# An antibody Fv against an Inovirus Gp2 family protein from Victivallales

Target sequence: MSKLAITRDSNYRDYPLLDYNGPGKGFYTAILDRLIDRLEYQLSVHGKVLMIRLVAKYPDEVDAEKSNQCFQYFMEEYRRKLMMHGFSPQYVWVREQHTSKNPHYHFVLFLDANRIQYFNRMKEAKWLWVKAICKFNPGAQAMISPHLIHKDQSVYHSQQINHGLIVTRNNRALQEEAIRFGSYIAKINTKEATPFNCNCFHASQLPETERG

Starting heavy (HC) and light (LC) chains, each numbered sequentially: VH: DVQLQESGPSLVKPSQTLSLTCSVTGDTKSLYKPSWIRKFPGNRLEYMGYVDKDGKPYYNPSLKSRISITRDTSKNQYYLDLNSVTTEDTATYYCANGGLVYWGQGTLVTVSA VL: DIVLTQSPATLSVTPGNSVSLSCRASQSDPYLYHWYQQKSHESPRLLIKAESFRASGIPSRFSGSGSGTDFTLSINSVETEDFGMYFCQQQYDDRLTFGGGTKLEIK

Computed backbone of the complex, before any changes:
Amino acid sequence: MSKLAITRDSNYRDYPLLDYNGPGKGFYTAILDRLIDRLEYQLSVHGKVLMIRLVAKYPDEVDAEKSNQCFQYFMEEYRRKLMMHGFSPQYVWVREQHTSKNPHYHFVLFLDANRIQYFNRMKEAKWLWVKAICKFNPGAQAMISPHLIHKDQSVYHSQQINHGLIVTRNNRALQEEAIRFGSYIAKINTKEATPFNCNCFHASQLPETERG
Amino acid sequence: DVQLQESGPSLVKPSQTLSLTCSVTGDTKSLYKPSWIRKFPGNRLEYMGYVDKDGKPYYNPSLKSRISITRDTSKNQYYLDLNSVTTEDTATYYCANGGLVYWGQGTLVTVSA
Amino acid sequence: DIVLTQSPATLSVTPGNSVSLSCRASQSDPYLYHWYQQKSHESPRLLIKAESFRASGIPSRFSGSGSGTDFTLSINSVETEDFGMYFCQQQYDDRLTFGGGTKLEIK
Repeated sequence: MSKLAITRDSNYRDYPLLDYNGPGKGFYTAILDRLIDRLEYQLSVHGKVLMIRLVAKYPDEVDAEKSNQCFQYFMEEYRRKLMMHGFSPQYVWVREQHTSKNPHYHFVLFLDANRIQYFNRMKEAKWLWVKAICKFNPGAQAMISPHLIHKDQSVYHSQQINHGLIVTRNNRALQEEAIRFGSYIAKINTKEATPFNCNCFHASQLPETERG
Repeated sequence: DVQLQESGPSLVKPSQTLSLTCSVTGDTKSLYKPSWIRKFPGNRLEYMGYVDKDGKPYYNPSLKSRISITRDTSKNQYYLDLNSVTTEDTATYYCANGGLVYWGQGTLVTVSA
Repeated sequence: DIVLTQSPATLSVTPGNSVSLSCRASQSDPYLYHWYQQKSHESPRLLIKAESFRASGIPSRFSGSGSGTDFTLSINSVETEDFGMYFCQQQYDDRLTFGGGTKLEIK
């Protein structure tokens, strides 16, 4: 957990990485690999990929458990929902906690852009997350605000990408942009607070060739 | 656990303001957006609104022009003011935590001349 | 905006038999649904949270199910202490709406 390999280079596997300021600059290569592998897989199968970056938070009044059980439940339920829509989801998520009492979960989705070109599934995510919190936190059944999941604003600078970034197999510049923005979740500077014996990231399983 | 108890007048005249207090004891960590709910004759329940820890309220749109929900954190008390009442506001009034898991016992308020 | 219709309005049952109570919403997802019991002279008690999760201390004879606009509270082998009012409650953002209730009474 504390000995994951890092890179401080501006590029990794021929993809540019996000340029950010702060002490302890660098990226966990294991997380970058999961992002790159899932993008490349989805492009190989679908040719067009919708990428979106999301964050899930706990309400201030909840003392989050020290495990990832609540978020893992949410992510599996959401993955199932996206599969039922035919969107062929792949994901990578990370647990982050700096000074707050509760962790944040950042996650990236890679969806089949032949089936969805405009990310309109935020309401489902919001309510599935509230439902997961209700399951794992006995006093929280009436979490009145669903605004505990939101989009990462740095990805949505224009009208065309504020509902997801569409990446095609034949456009390397968009593939580079996707990894540059996705690399944000691989930053090292907020993952040191992960509880002992708790994974700080996870990714969806790829079919056969990526297990290798 | 948290315990909640409503207090205030049992009789209010039409056009006056109904004012109730919710007093809270026990573990206030479970309170999360303390809320007011009322039950009309005929067993209909209506969620009235809440106030959060920063003092920001939410009100049911059907009541928005007449309702105020406030708090005094130093006293662990939460307040309901309902302006310009009519006989249709006759109900049992409950306070509850935001999860609607812990409820007060309720207080009947009758609006009549 | 949201109307919750509970049916039947009154349900008569002999203890030992099983029943199902219906809650139908006028609009579908993305709402959460909860179930409450209220006996005479008592405050409401949470039974089922988020459609299917039993609240703490609720007997296993109570279960919830449903999706979309149709939700069901099931009580297997009704006991004499189960008679009273049952309410479904919808949560949508900051709006909480209660259904009109079903009275469960002895046959």

All structures here are computed, and the binding outcomes are predictions drawn from them, not measurements.

## The HC CDR1 loop and LC CDR3

The first candidate substitutes K to Y at HC position 33 and D to N at LC position 94. Both original residues graze target S145. Predicted binding is down against the starting design, which remains the running best. HC Y33 packs against and hydrogen-bonds to S145, LC N94 makes no steady contact, and HC K53 loses its salt bridge to target D60. These contacts do not settle which substitution costs more.

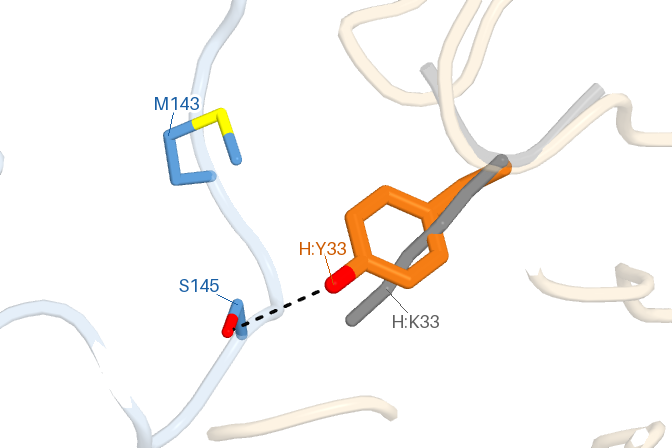
K to Y at HC position 33 near target M143 and S145, with the old binder laid onto the new pose, the old side chain gray, the new orange and target residues blue. In every panel, a dashed line is a polar contact in that particular model; the text goes by what most predictions agree on, which may be fewer bonds.

The next candidate substitutes Y to F at HC position 32, which rests on target P59 and E61, and D to T at LC position 94. The model says the pair likely has little effect on binding, and the running best stands. HC F32 meets target E61 and A140, while LC T94 has no steady partner. The D60 salt bridge goes again, but HC K33 gains target M143, so gains may offset losses.

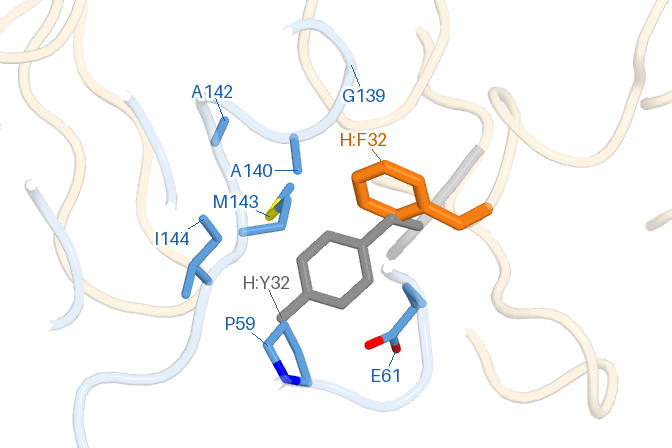
Y to F at HC position 32, with target residues including P59, E61 and A140.

L to A at LC position 96 shortens a side chain with no steady target contact. Calculations indicate that this favors complex formation, and the candidate becomes the running best. The pose shifts: LC A96 packs against target M143, and HC S30 and Y32 hydrogen-bond to target Q141 and S145, respectively, although the D60 salt bridge is lost. The smaller side chain probably lets the M143 loop settle differently against the antibody.

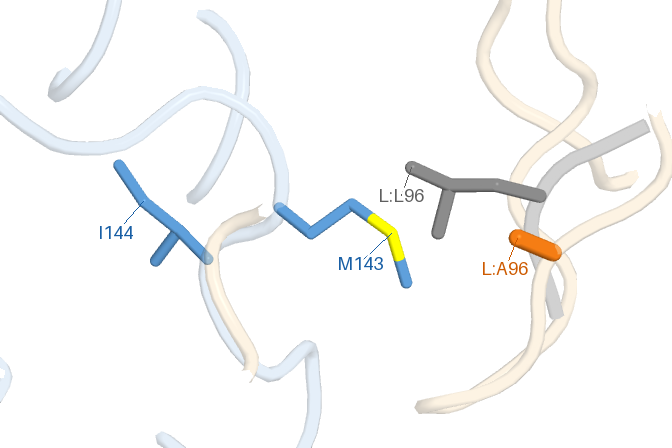
L to A at LC position 96, with target M143 and I144.

## The target helix around W127 and K131

Y to R at LC position 31 comes with S to E at LC position 52, both replacing residues without steady target contacts. Predicted binding is up, and both are carried forward. LC R31 only brushes target W127, while LC E52 forms a salt bridge with target K131, against which LC A50 now packs. A carboxylate suits this lysine-bearing helix, but the substitutions are not tested separately.

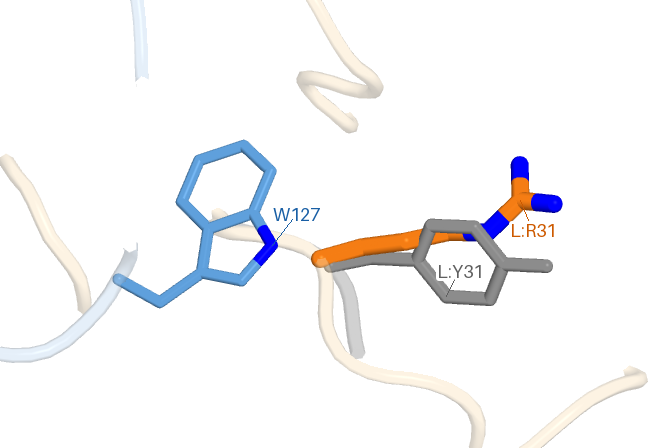
Y to R at LC position 31, with target W127.

## The CDR3 loops and the target's Q141 to I144 stretch

One candidate substitutes G to M at HC position 99 and Q to L at LC position 91. The glycine makes backbone-to-backbone hydrogen bonds with target A142 and M143. The glutamine lies against target W127 and M143 and hydrogen-bonds to the I144 backbone. According to the model, the pair likely diminishes binding and is dropped. HC M99 meets target A140, and LC L91 covers W127, A142 and M143, but the old residues' hydrogen bonds vanish. The added nonpolar contact apparently does not compensate.

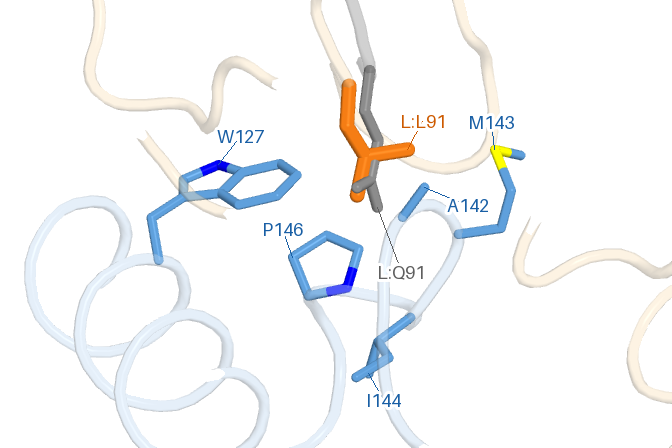
Q to L at LC position 91, with target residues including W127, M143 and I144.

G to A at HC position 99 alters the same backbone-bonded glycine, alongside L to M at LC position 32, which sits against target W127, V130 and K131. Calculations indicate that the pair disfavors complex formation, so neither is kept. HC A99 touches target Q141 without the backbone bonds, and LC M32 loses V130. Even a methyl group may disturb the backbone pairing, or branched leucine may fit the helix better.

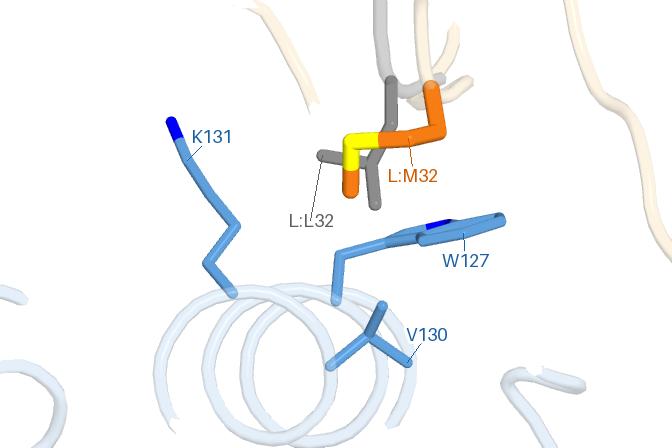
L to M at LC position 32, with target W127, V130 and K131.

Another candidate combines G to Q at HC position 99 with V to D at HC position 101, whose valine packs against target Q141. Computed binding is down relative to the running best, which stays. HC Q99 hydrogen-bonds to target E61 instead of the A142 and M143 backbone. HC D101 still meets Q141, but placing a charge in a packed spot may carry a desolvation cost.

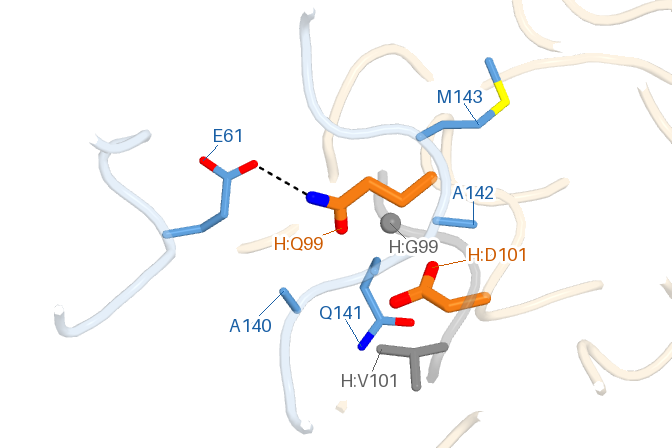
G to Q at HC position 99 and V to D at HC position 101, with target residues including E61 and Q141.

G to H at HC position 99 is paired with D to N at LC position 94, which now skims target M143, S145 and P146. From what the model says, binding likely diminishes greatly, and the candidate is set aside. HC H99 contacts target E61 and Q141 through M143, hydrogen-bonding to E61 and the A142 backbone, while LC N94 only grazes M143. The glycine's backbone pairing is gone, but the contacts do not explain so large a drop.

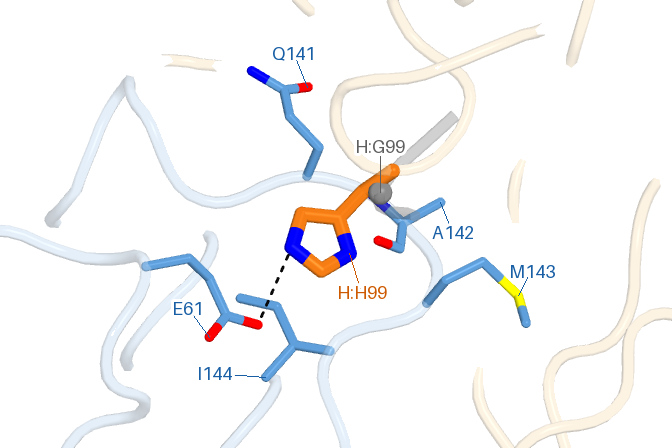
G to H at HC position 99, with target residues including E61, A142 and M143.

G to T at HC position 98, which lightly touches target M143, comes with Q to M at LC position 91, the partner of the target I144 backbone. Calculations indicate that the pair disfavors complex formation, leaving the running best unchanged. HC T98 meets target Q141, and HC G99 loses its bond to M143. LC M91 keeps target W127 and M143 but, like leucine, lacks the amide that bonds to I144, a plausible cost.

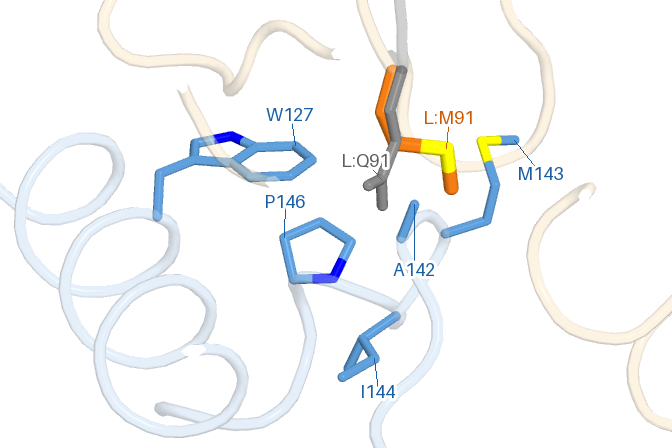
Q to M at LC position 91, with target residues including W127, M143 and I144.

R to Y at LC position 31 and A to L at LC position 96 restore starting residues, replacing the arginine that brushes target W127 and the alanine against target M143. Predicted binding is down, so LC R31 and A96 stay. LC Y31 has no steady contact. LC L96 reaches M143, but HC G99 loses its backbone bonds, consistent with leucine holding the target loop in a less favorable position.

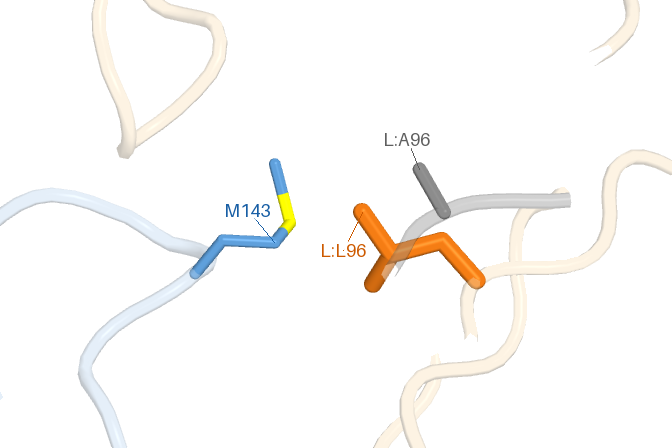
A to L at LC position 96, with target M143.

## The helix face and the edges of the site

A to F at LC position 50, which nestles against target K131 and C134, accompanies D to N at LC position 94, lightly touching target M143, S145 and P146. The model says binding likely diminishes greatly, and both are discarded. No reliable pose emerges, so new contacts cannot be assigned. A phenyl ring may not fit against the helix, although LC N94, present in other unfavorable candidates, may contribute.

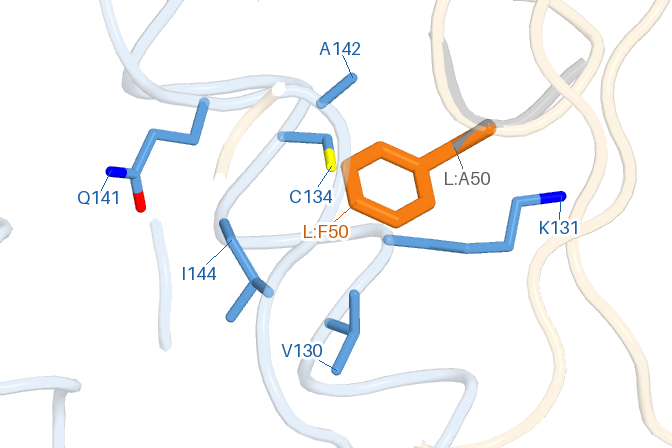
A to F at LC position 50, laid onto the earlier design's pose, with target residues including V130, K131 and C134.

The following candidate substitutes K to D at HC position 29 and D to Y at LC position 93. The lysine forms a salt bridge with target D63, though near target K101, and the aspartate hydrogen-bonds to target H147. Calculations indicate that the pair disfavors complex formation, and it is not retained. HC D29 only skirts target E61, while LC Y93 lies on target P146 and H147 without the hydrogen bond. Either lost polar contact could be responsible.

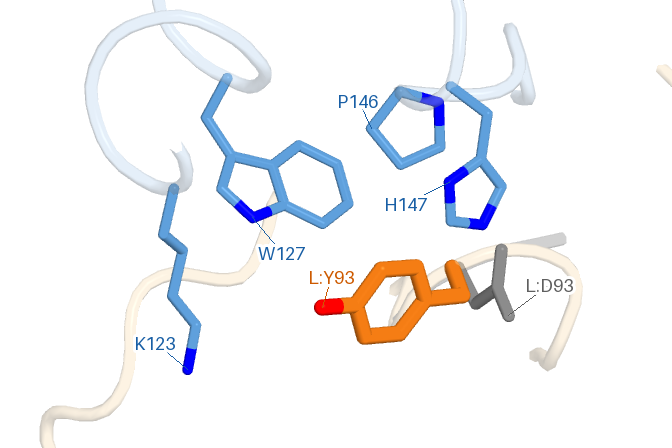
D to Y at LC position 93, with target K123, W127, P146 and H147.

P to L at HC position 34, which has no steady target contact, joins R to G at LC position 95, which grazes target M143. Predicted binding is up, making this the running best. Neither position gains contacts. Elsewhere, HC Y47 packs against M143, HC Y32 meets target D60, and the HC K53 salt bridge to D60 returns, though HC G99 loses its bond to M143. The effect seems indirect, perhaps through altered loop flexibility.

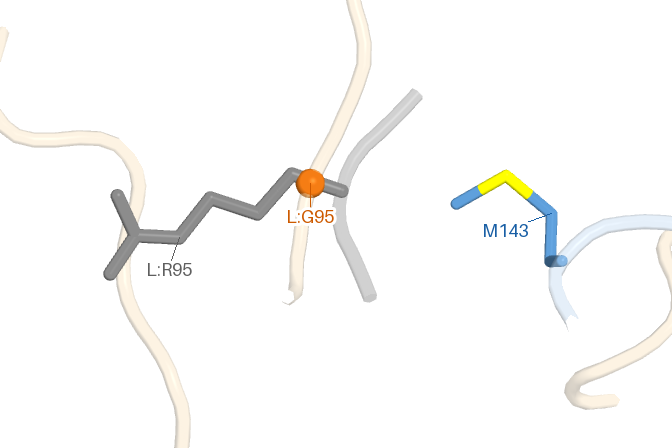
R to G at LC position 95, with target M143.

G to I at HC position 99, still backbone-bonded to target A142, comes with P to S at LC position 30, which rests on target K123 and W127. According to the model, binding is likely about unchanged, and the running best stands. HC I99 packs against target E61 and Q141, and LC S30 keeps the proline's partners. LC K49 gains hydrogen bonds to the target backbone at C134 and N137, perhaps offsetting the lost A142 bond and salt bridges to D60 and K123. Glycine thus appears replaceable in this setting.

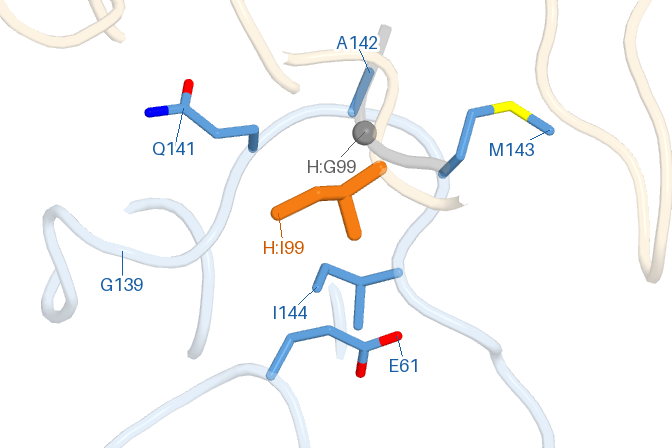
G to I at HC position 99, with target residues including E61, Q141 and A142.

## The whole interface

The best design carries HC L34 and LC R31, E52, G95 and A96. It is predicted to bind far better than the start, with a confidently modelled interface.

Final sequence: VH: DVQLQESGPSLVKPSQTLSLTCSVTGDTKSLYKLSWIRKFPGNRLEYMGYVDKDGKPYYNPSLKSRISITRDTSKNQYYLDLNSVTTEDTATYYCANGGLVYWGQGTLVTVSA VL: DIVLTQSPATLSVTPGNSVSLSCRASQSDPRLYHWYQQKSHESPRLLIKAEEFRASGIPSRFSGSGSGTDFTLSINSVETEDFGMYFCQQQYDDGATFGGGTKLEIK

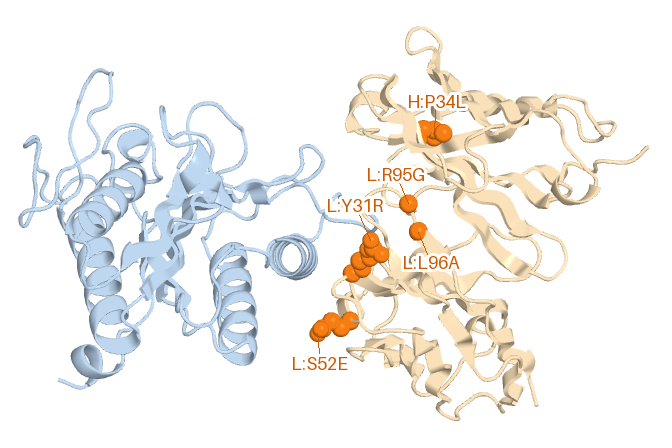
The final complex, with the target pale blue, the binder pale orange and side chains that differ from the start as orange spheres.

Along the target helix, the predictions favor nonpolar packing on W127 from LC L32, a small LC A50 against K131 and C134, and aromatic LC F53 beside them. Acidic LC E51 and E52 pair with target K131, and LC D29 with target K123.

Along the target loop, they favor small LC A96 at M143, flanked by HC Y47 and L100, with HC V101 on Q141. The amide of LC Q91 and the backbone of HC G99 satisfy the loop's backbone. At the edges, HC K53 pairs with target D60, and LC D93 lies by target H147.

The predictions argue against bulk at LC positions 50 and 96, nonpolar replacements for LC Q91, and most substitutions tried at HC position 99. Only the preference at LC position 96 rests on an isolated substitution; the rest is inferred from pairs and modelled contacts.